Researcher: A tryptophan sits among the helices that form this site on 2-oxo-4-hydroxy-4-carboxy-5-ureidoimidazoline decarboxylase, from an Acidobacteriota bacterium. The binder is a nanobody, and both chains are numbered sequentially.

Target: MERVRADAVSADEARALLRSCCGSSRWVDGMMAARPFVTHQGLLEAAQAAFQDFEPADWLEAFRHHPKIGDRDALRAKFADTRHLAAQEQAGVGDASNEMLAALAVENERYHQKFGYIFIVCATGLTAGQMLGMIRARQPNDPATELRTAASEQVKITALRLRGLGE

Starting nanobody: QVQLQESGGGLVQPGGSLRLSCIASGRTSLINSMGWFRQVPGKERTFVSGIDFLLRATYYVNSVKGRFTISRDRAKNTVYLQMNSLKPEDTAVYYCAADSLFLGKEYWGQGTQVTVSS

Structure prediction before any mutation:
């Protein structure tokens, strides 16, 4: 029997674990009300349901609990550990990475100034170049469209983090 | 396991209408969105319309806005695409797709042919 980690700990510990998956108080409260989840499937079903009544403020609260990804040093550290790309793609990335990271920092600042929150993307498996392309494609979005896009990325991030809790 | 079954394709004249249906069966509790893609032989599948159950939003590619309407019957686990004012360029195989972000999985139907011809 695979135990759900959030069921096996105290209420205070469960809340902290769940907050590490999504920083929205409404989401965390919804998850706590659904506890115990019993199975990993039940955990995921509760997580999906906990987003159901989100208003824009709930999404913005969740976004504020992410570290800023536009920091050039943080981006460099992140991508240093994800160098599992094909050797051909990595052979030319060294110098281009520094220029790509600088461009990404600039685009992240422009994004934040326009929308009022940091650029939200589920970055697992993405290269710096892919992230740069995504932020540039999203910069022209109107505020309502971009909020929905960022919310979708937040859901992906939450889903990824929750899959880790099933262990 | 999720299975998607499309229906409602066929041959119509320009200006005509069709309604596509997609029934989802199996373990559907974690499907967060469903939608339609279409494919012309020799080309990649392209997005047509989608409905996000979580964000409660609908989406359309520009070429079908005002002509196509996506809707959901939650009780029947069914998504519909009402296609009005059909044009020859709408001719394609239409595929239903479903996505589960929480499982990291996507599901596809086998497709239904839509042919718009004089």
């Amino acid at each position: 029997m695979e135990r759900v980690r959030a069921d096996a700990v105290s209420a205070d510990e469960a809340r902290a674990l769940l907050r590490s998956c999504c920083g929205s108080s409404r989401w965390v409260d919804g998850m706590m009300a659904a506890r115990p989840f019993v199975t990993h499937q039940g955990l995921l079903e509760a997580a999906q349901a906990a987003f159901q009544d989100f208003e824009p403020a709930d999404w913005l609260e969740a976004f504020r609990h992410h570290p800023k990804i536009g920091d050039r040093d943080a981006l460099r550290a992140k991508f240093a550990d994800t160098r599992h790309l094909a050797a051909q793609e990595q052979a030319g990335v060294g110098d281009a990475s520094n220029e790509m990271l600088a461009a990404l920092a600039v685009e992240n600042e422009r994004y934040h100034q326009k929308f009022g929150y940091i650029f939200i993307v589920c970055a697992t498996g993405l290269t710096a170049g892919q992230m740069l392309g995504m932020i540039r494609a999203r910069q022209p979005n109107d505020p309502a469209t971009e909020l929905r896009t960022a919310a979708s990325e937040q859901v992906k991030i939450t889903a990824l983090r929750l899959r880790g809790l099933g262990e | 396991q999720v299975q998607l079954q499309e229906s409602g394709g066929g041959l119509v004249q320009p200006g005509g209408s069709l309604r596509l249906s997609c029934i989802a069966s199996g373990r559907t509790s974690l499907i967060n969105s469903m939608g339609w893609f279409r494919q012309v032989p020799g080309k990649e599948r392209t997005f047509v319309s989608g409905i996000d159950f979580l964000l409660r939003a609908t989406y359309y590619v520009n070429s079908v806005k005002g002509r196509f309407t996506i809707s959901r019957d939650r009780a029947k686990n069914t998504v519909y695409l009402q296609m009005n004012s059909l044009k020859p360029e709408d001719t394609a195989v239409y595929y239903c797709a479903a996505d589960s972000l929480f499982l990291g999985k996507e599901y596809w139907g086998q497709g239904t042919q839509v042919t718009v011809s004089s």

Modeller: The tryptophan is the target's W59. The structures and binding effects here are all computed and would need testing by experiment. Each design is compared with the parent, the best one so far.

Researcher: What does L103E do? The binder's L103, in CDR3, only grazes the target's L44 and R163.

Modeller: It is predicted to be helpful and is carried forward. Glutamate makes the same faint contacts, so they don't explain the gain. A polar residue may suit this peripheral position.

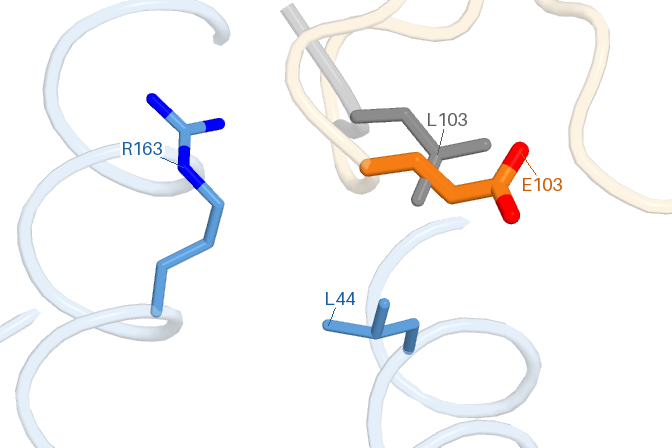
L103E beside target L44 and R163, with the old side chain gray, the new one orange and target residues blue. These views use one predicted model apiece and draw its polar contacts as dashes; the text follows the consensus of the predictions, so the two can differ.

Researcher: And D52N+A57D in CDR2? The binder's D52 has no lasting contact, and its A57 brushes target R148.

Modeller: The pair is predicted to be harmless, with no real gain, so the parent stays. D57 forms a salt bridge with R148, and N52 grazes target S152. An exposed bridge may barely repay the cost of shedding water.

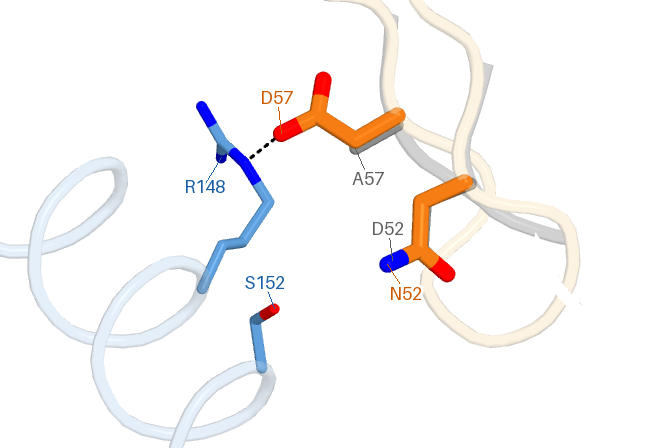
D52N+A57D with target R148 and S152.

Researcher: What about L55K+G104S? The binder's L55, in CDR2, rests against target W59 and S152, while G104 in CDR3 skims R163.

Modeller: This design is far less likely to bind, by the model, and has no reliable pose. A charge may be unwelcome against the tryptophan, though losing glycine's flexibility could also matter.

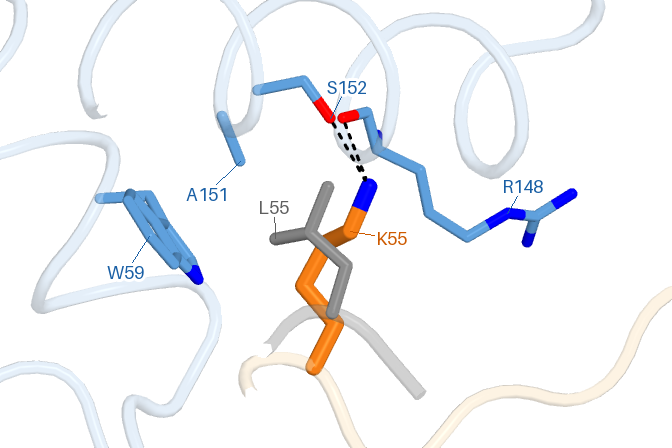
L55K with target W59, R148, A151 and S152.

Researcher: How does L54F+F102T fare? The binder's L54, in CDR2, contacts target Q48 and V155. Its F102, in CDR3, lies against L44, A47, Q48, F51, V155 and A159.

Modeller: Together they are predicted to be very harmful, leaving the placement uncertain. Threonine is probably too small and polar for that largely hydrophobic patch, but the changes aren't separated.

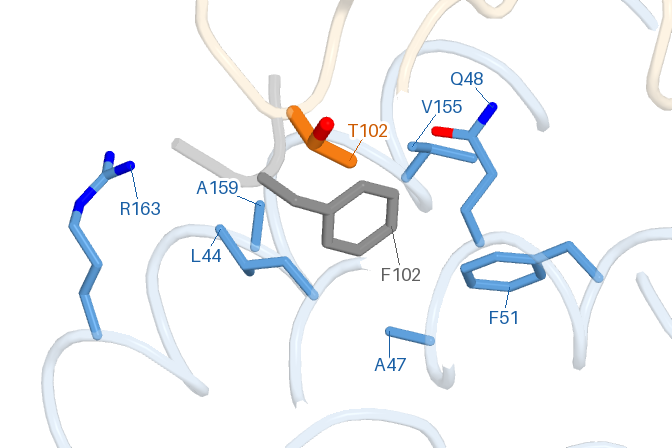
F102T with target L44, A47, Q48, F51, V155, A159 and R163.

Researcher: And D52N alone, where the binder's aspartate has no regular partner?

Modeller: It is predicted to be harmless but no better. Asparagine finds no stable contact either, so the charge seems unimportant here.

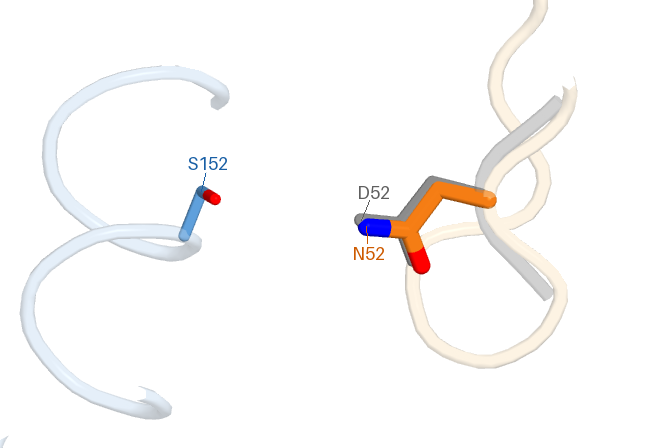
D52N near target S152.

Researcher: What happens with R27I+F102I? The binder's R27, in CDR1, hydrogen-bonds to target Q41, and F102 covers the patch between L44 and V155.

Modeller: By the model, this design is less likely to bind. I27 touches Q41 without the hydrogen bond, and I102 keeps only L44 and A159. Binder L55 and L101 gain some packing, but backbone hydrogen bonds from S29 to target Q48 and from L101 to target R163 disappear. Isoleucine's early branching may fit the patch poorly, though R27I could contribute.

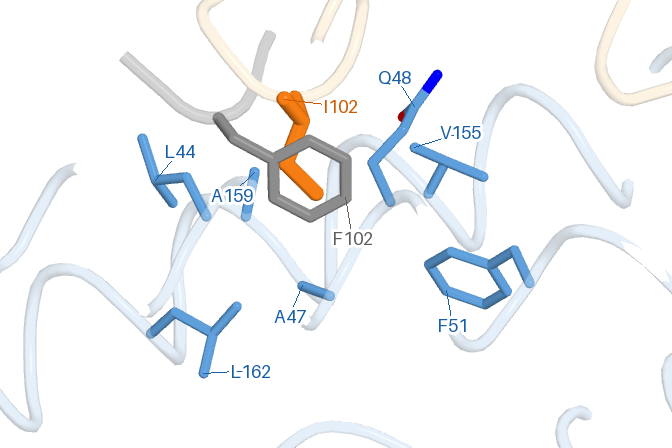
F102I with target L44, A47, Q48, F51, V155, A159 and L162.

Researcher: What does L54E do to the binder's leucine beside target Q48 and V155?

Modeller: The change is predicted to be very harmful, and no convincing pose emerges. It probably forces a carboxylate against nonpolar surface with no compensating charge.

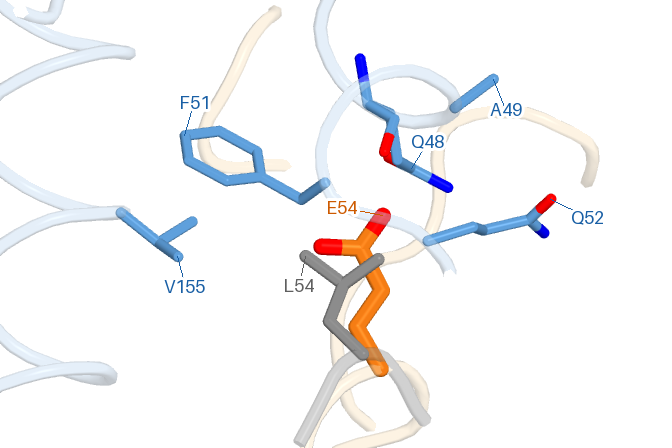
L54E with target Q48, A49, F51, Q52 and V155.

Researcher: And A57D+F102L? The binder's A57 still just reaches target R148, and F102 occupies the hydrophobic patch.

Modeller: This combination is predicted to be helpful and becomes the parent. D57 makes a salt bridge with R148, while L102 keeps the phenylalanine's contacts except F51. Binder L30 and the I31 backbone now engage target Q48, and binder D52 meets R148. The S29 and L101 backbone bonds go, as does L55's contact with target S152. Leucine may let the loops settle differently, but neither change can take sole credit.

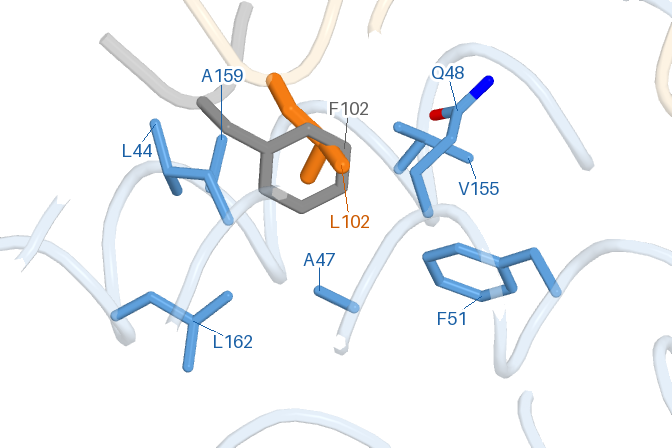
F102L with target L44, A47, Q48, F51, V155, A159 and L162.

Researcher: How about R56Y+L101K? The binder's R56, in CDR2, lightly touches target Q52 and D53. Its L101, in CDR3, lies along S152, V155 and K156.

Modeller: The model makes this design much less likely to bind. Y56 hydrogen-bonds to target Q52 and K101 keeps the leucine's neighbours, but binder L30, D52 and L54 lose their respective contacts with target Q48, R148 and W59. Repulsion between K101 and K156 is one plausible cause.

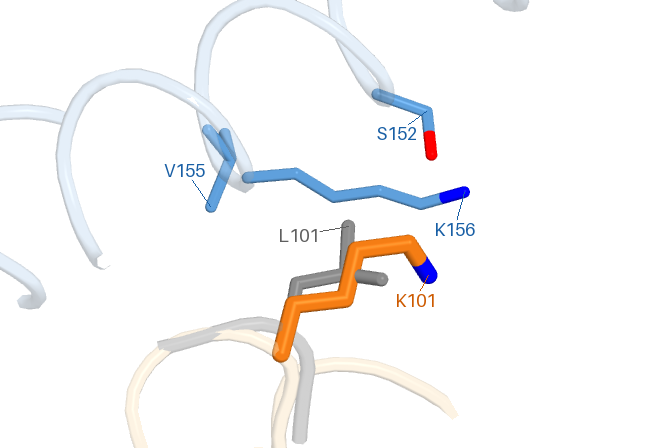
L101K with target S152, V155 and K156.

Researcher: And E103F, where the binder's glutamate grazes target L44?

Modeller: That is predicted to be very harmful. Phenylalanine sits against L44, so the added contact doesn't account for the loss. Since glutamate also beats leucine here, the position seems to prefer a polar or acidic residue.

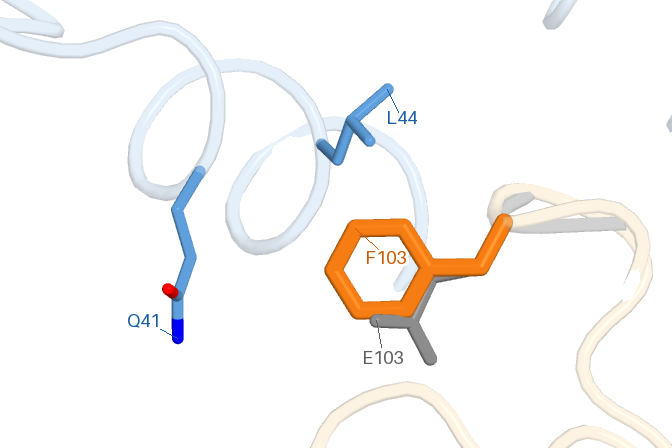
E103F with target Q41 and L44.

Researcher: What comes of L54Y+L102Q? The binder's L54 now contacts target F51, Q52 and W59, and L102 touches L44, A47, Q48, V155 and A159.

Modeller: Binding is far less likely, by the model, with no dependable pose. Burying glutamine's amide in the hydrophobic patch could be costly, but this pair can't tell us about the tyrosine alone.

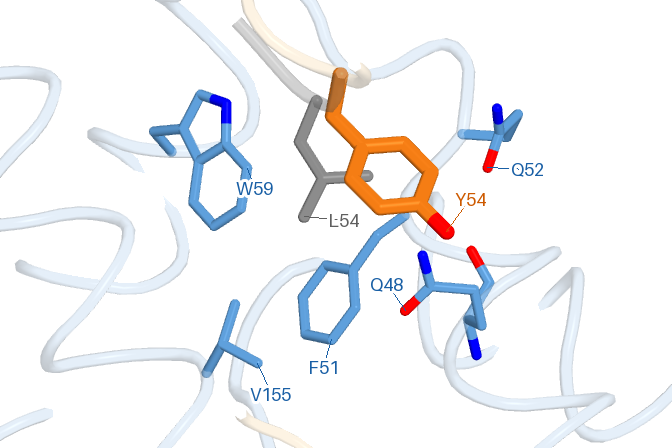
L54Y laid onto the parent's pose, with target Q48, F51, Q52, W59 and V155.

Researcher: What does D52N do in this parent, where the binder's D52 leans on target R148?

Modeller: It is predicted to be harmless, and the parent stands. Asparagine keeps that contact, which apparently needs no negative charge.

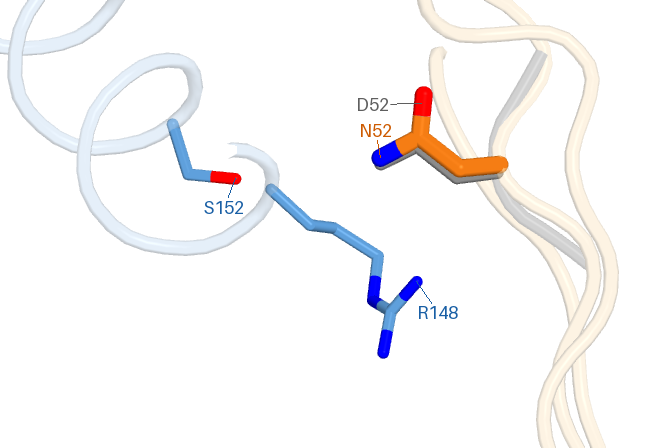
D52N with target R148 and S152.

Researcher: And N32S+L54Y? The binder's N32, in CDR1, hydrogen-bonds to target Q48, while L54 sits against F51, Q52 and W59.

Modeller: This design is more likely to bind, by the model, and both changes are kept. Y54 retains the leucine's contacts, adds Q48 and V155, and hydrogen-bonds to Q48. S32 only brushes Q48, and binder S29 regains its backbone bond there. The smaller serine may make room for tyrosine, though their effects aren't isolated. It also suggests that L102Q, or keeping N32, explains the earlier tyrosine design's loss.

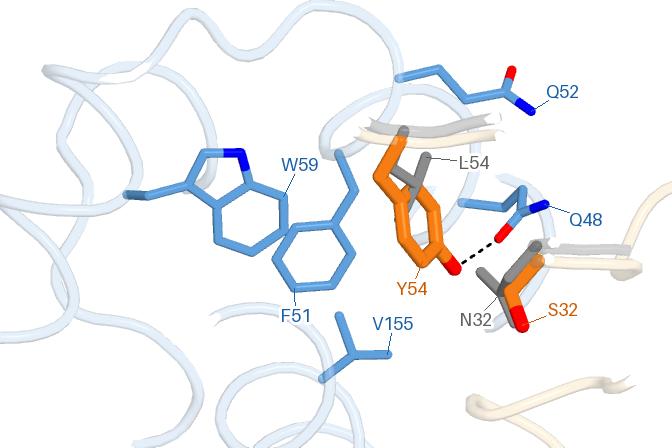
N32S+L54Y with target Q48, F51, Q52, W59 and V155.

Researcher: How does R56S+D57I compare? The binder's R56 now hydrogen-bonds to the backbone of target Q52, and D57 pairs with R148.

Modeller: These changes are predicted to be harmful. S56 makes no lasting contact, and I57 lies against target A144 and R148. That packing probably cannot replace the hydrogen bond and salt bridge together.

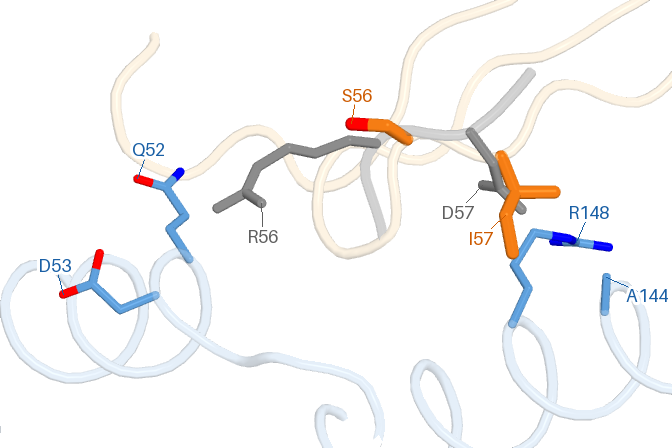
R56S+D57I with target Q52, D53, A144 and R148.

Researcher: What about L55W+G104Q? The binder's L55 nestles against target W59, L147 and R148, and G104 has no regular contact.

Modeller: The pair is predicted to be very harmful. W55 adds target A151, and Q104 touches K156 and hydrogen-bonds to its backbone. However, binder S29 loses its bond to target Q48, binder D52 leaves R148, and Y54 leaves target Q52. The extra bulk at either position may displace the loops.

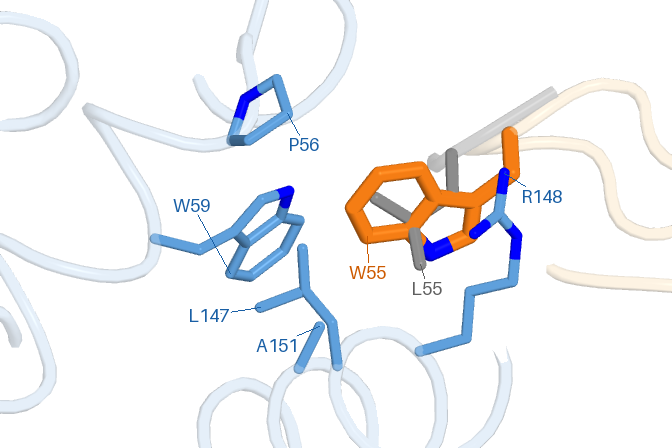
L55W with target P56, W59, L147, R148 and A151.

Researcher: And L30I+L55R? The binder's L30, in CDR1, contacts target L44, E45 and Q48, and L55 adjoins W59, L147 and R148.

Modeller: By the model, this design is far less likely to bind, and its pose is unresolved. Arginine would bring a positive charge onto nonpolar surface near R148, echoing the lysine design, but L30I may share the blame.

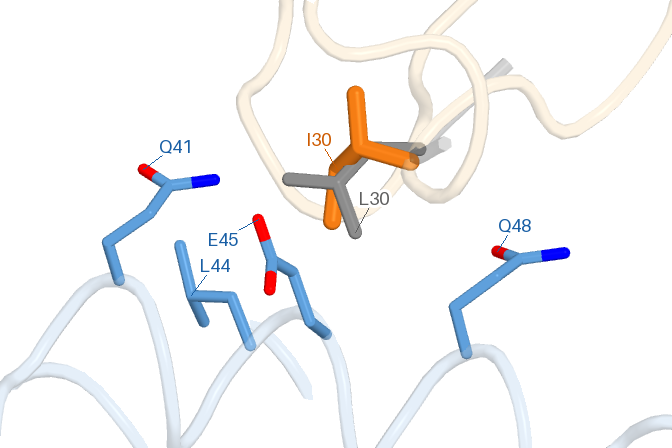
L30I with target Q41, L44, E45 and Q48.

Researcher: Which design is best overall?

Modeller: The one carrying N32S+L54Y+A57D+F102L+L103E. It has a confidently modelled interface and is far more likely to bind than the start, by the model.

Its sequence is: QVQLQESGGGLVQPGGSLRLSCIASGRTSLISSMGWFRQVPGKERTFVSGIDFYLRDTYYVNSVKGRFTISRDRAKNTVYLQMNSLKPEDTAVYYCAADSLLEGKEYWGQGTQVTVSS

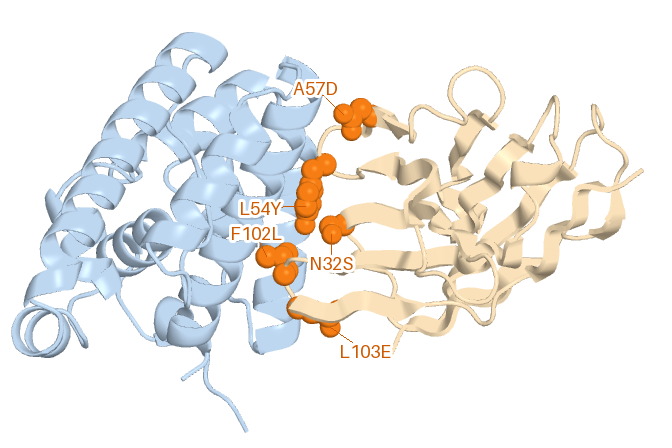
The final complex, with the target pale blue, the binder pale orange and side chains that differ from the start as orange spheres.

Researcher: So what does this target want from a binder?

Modeller: The predictions favor a nonpolar centre with polar contacts around it. Binder L102 covers the target's L44, A47, V155 and A159. Binder Y54, accompanied by S32, spans F51 and W59 while hydrogen-bonding to Q48. Leucines at binder positions 30, 55 and 101 extend the packing.

Around these, the binder's S29 and I31 make backbone bonds with target Q48, R56 reaches the backbone of target Q52, and D57 pairs with R148. Binder position 103 favors glutamate, and position 52 accepts aspartate or asparagine.

The clearest things to avoid are glutamate at binder position 54 and phenylalanine at 103. Paired changes also argue, less directly, against positive charge at 55 or 101, tryptophan at 55, and polar residues or isoleucine at 102. Added contacts alone don't ensure better predicted binding, especially when existing ones are lost.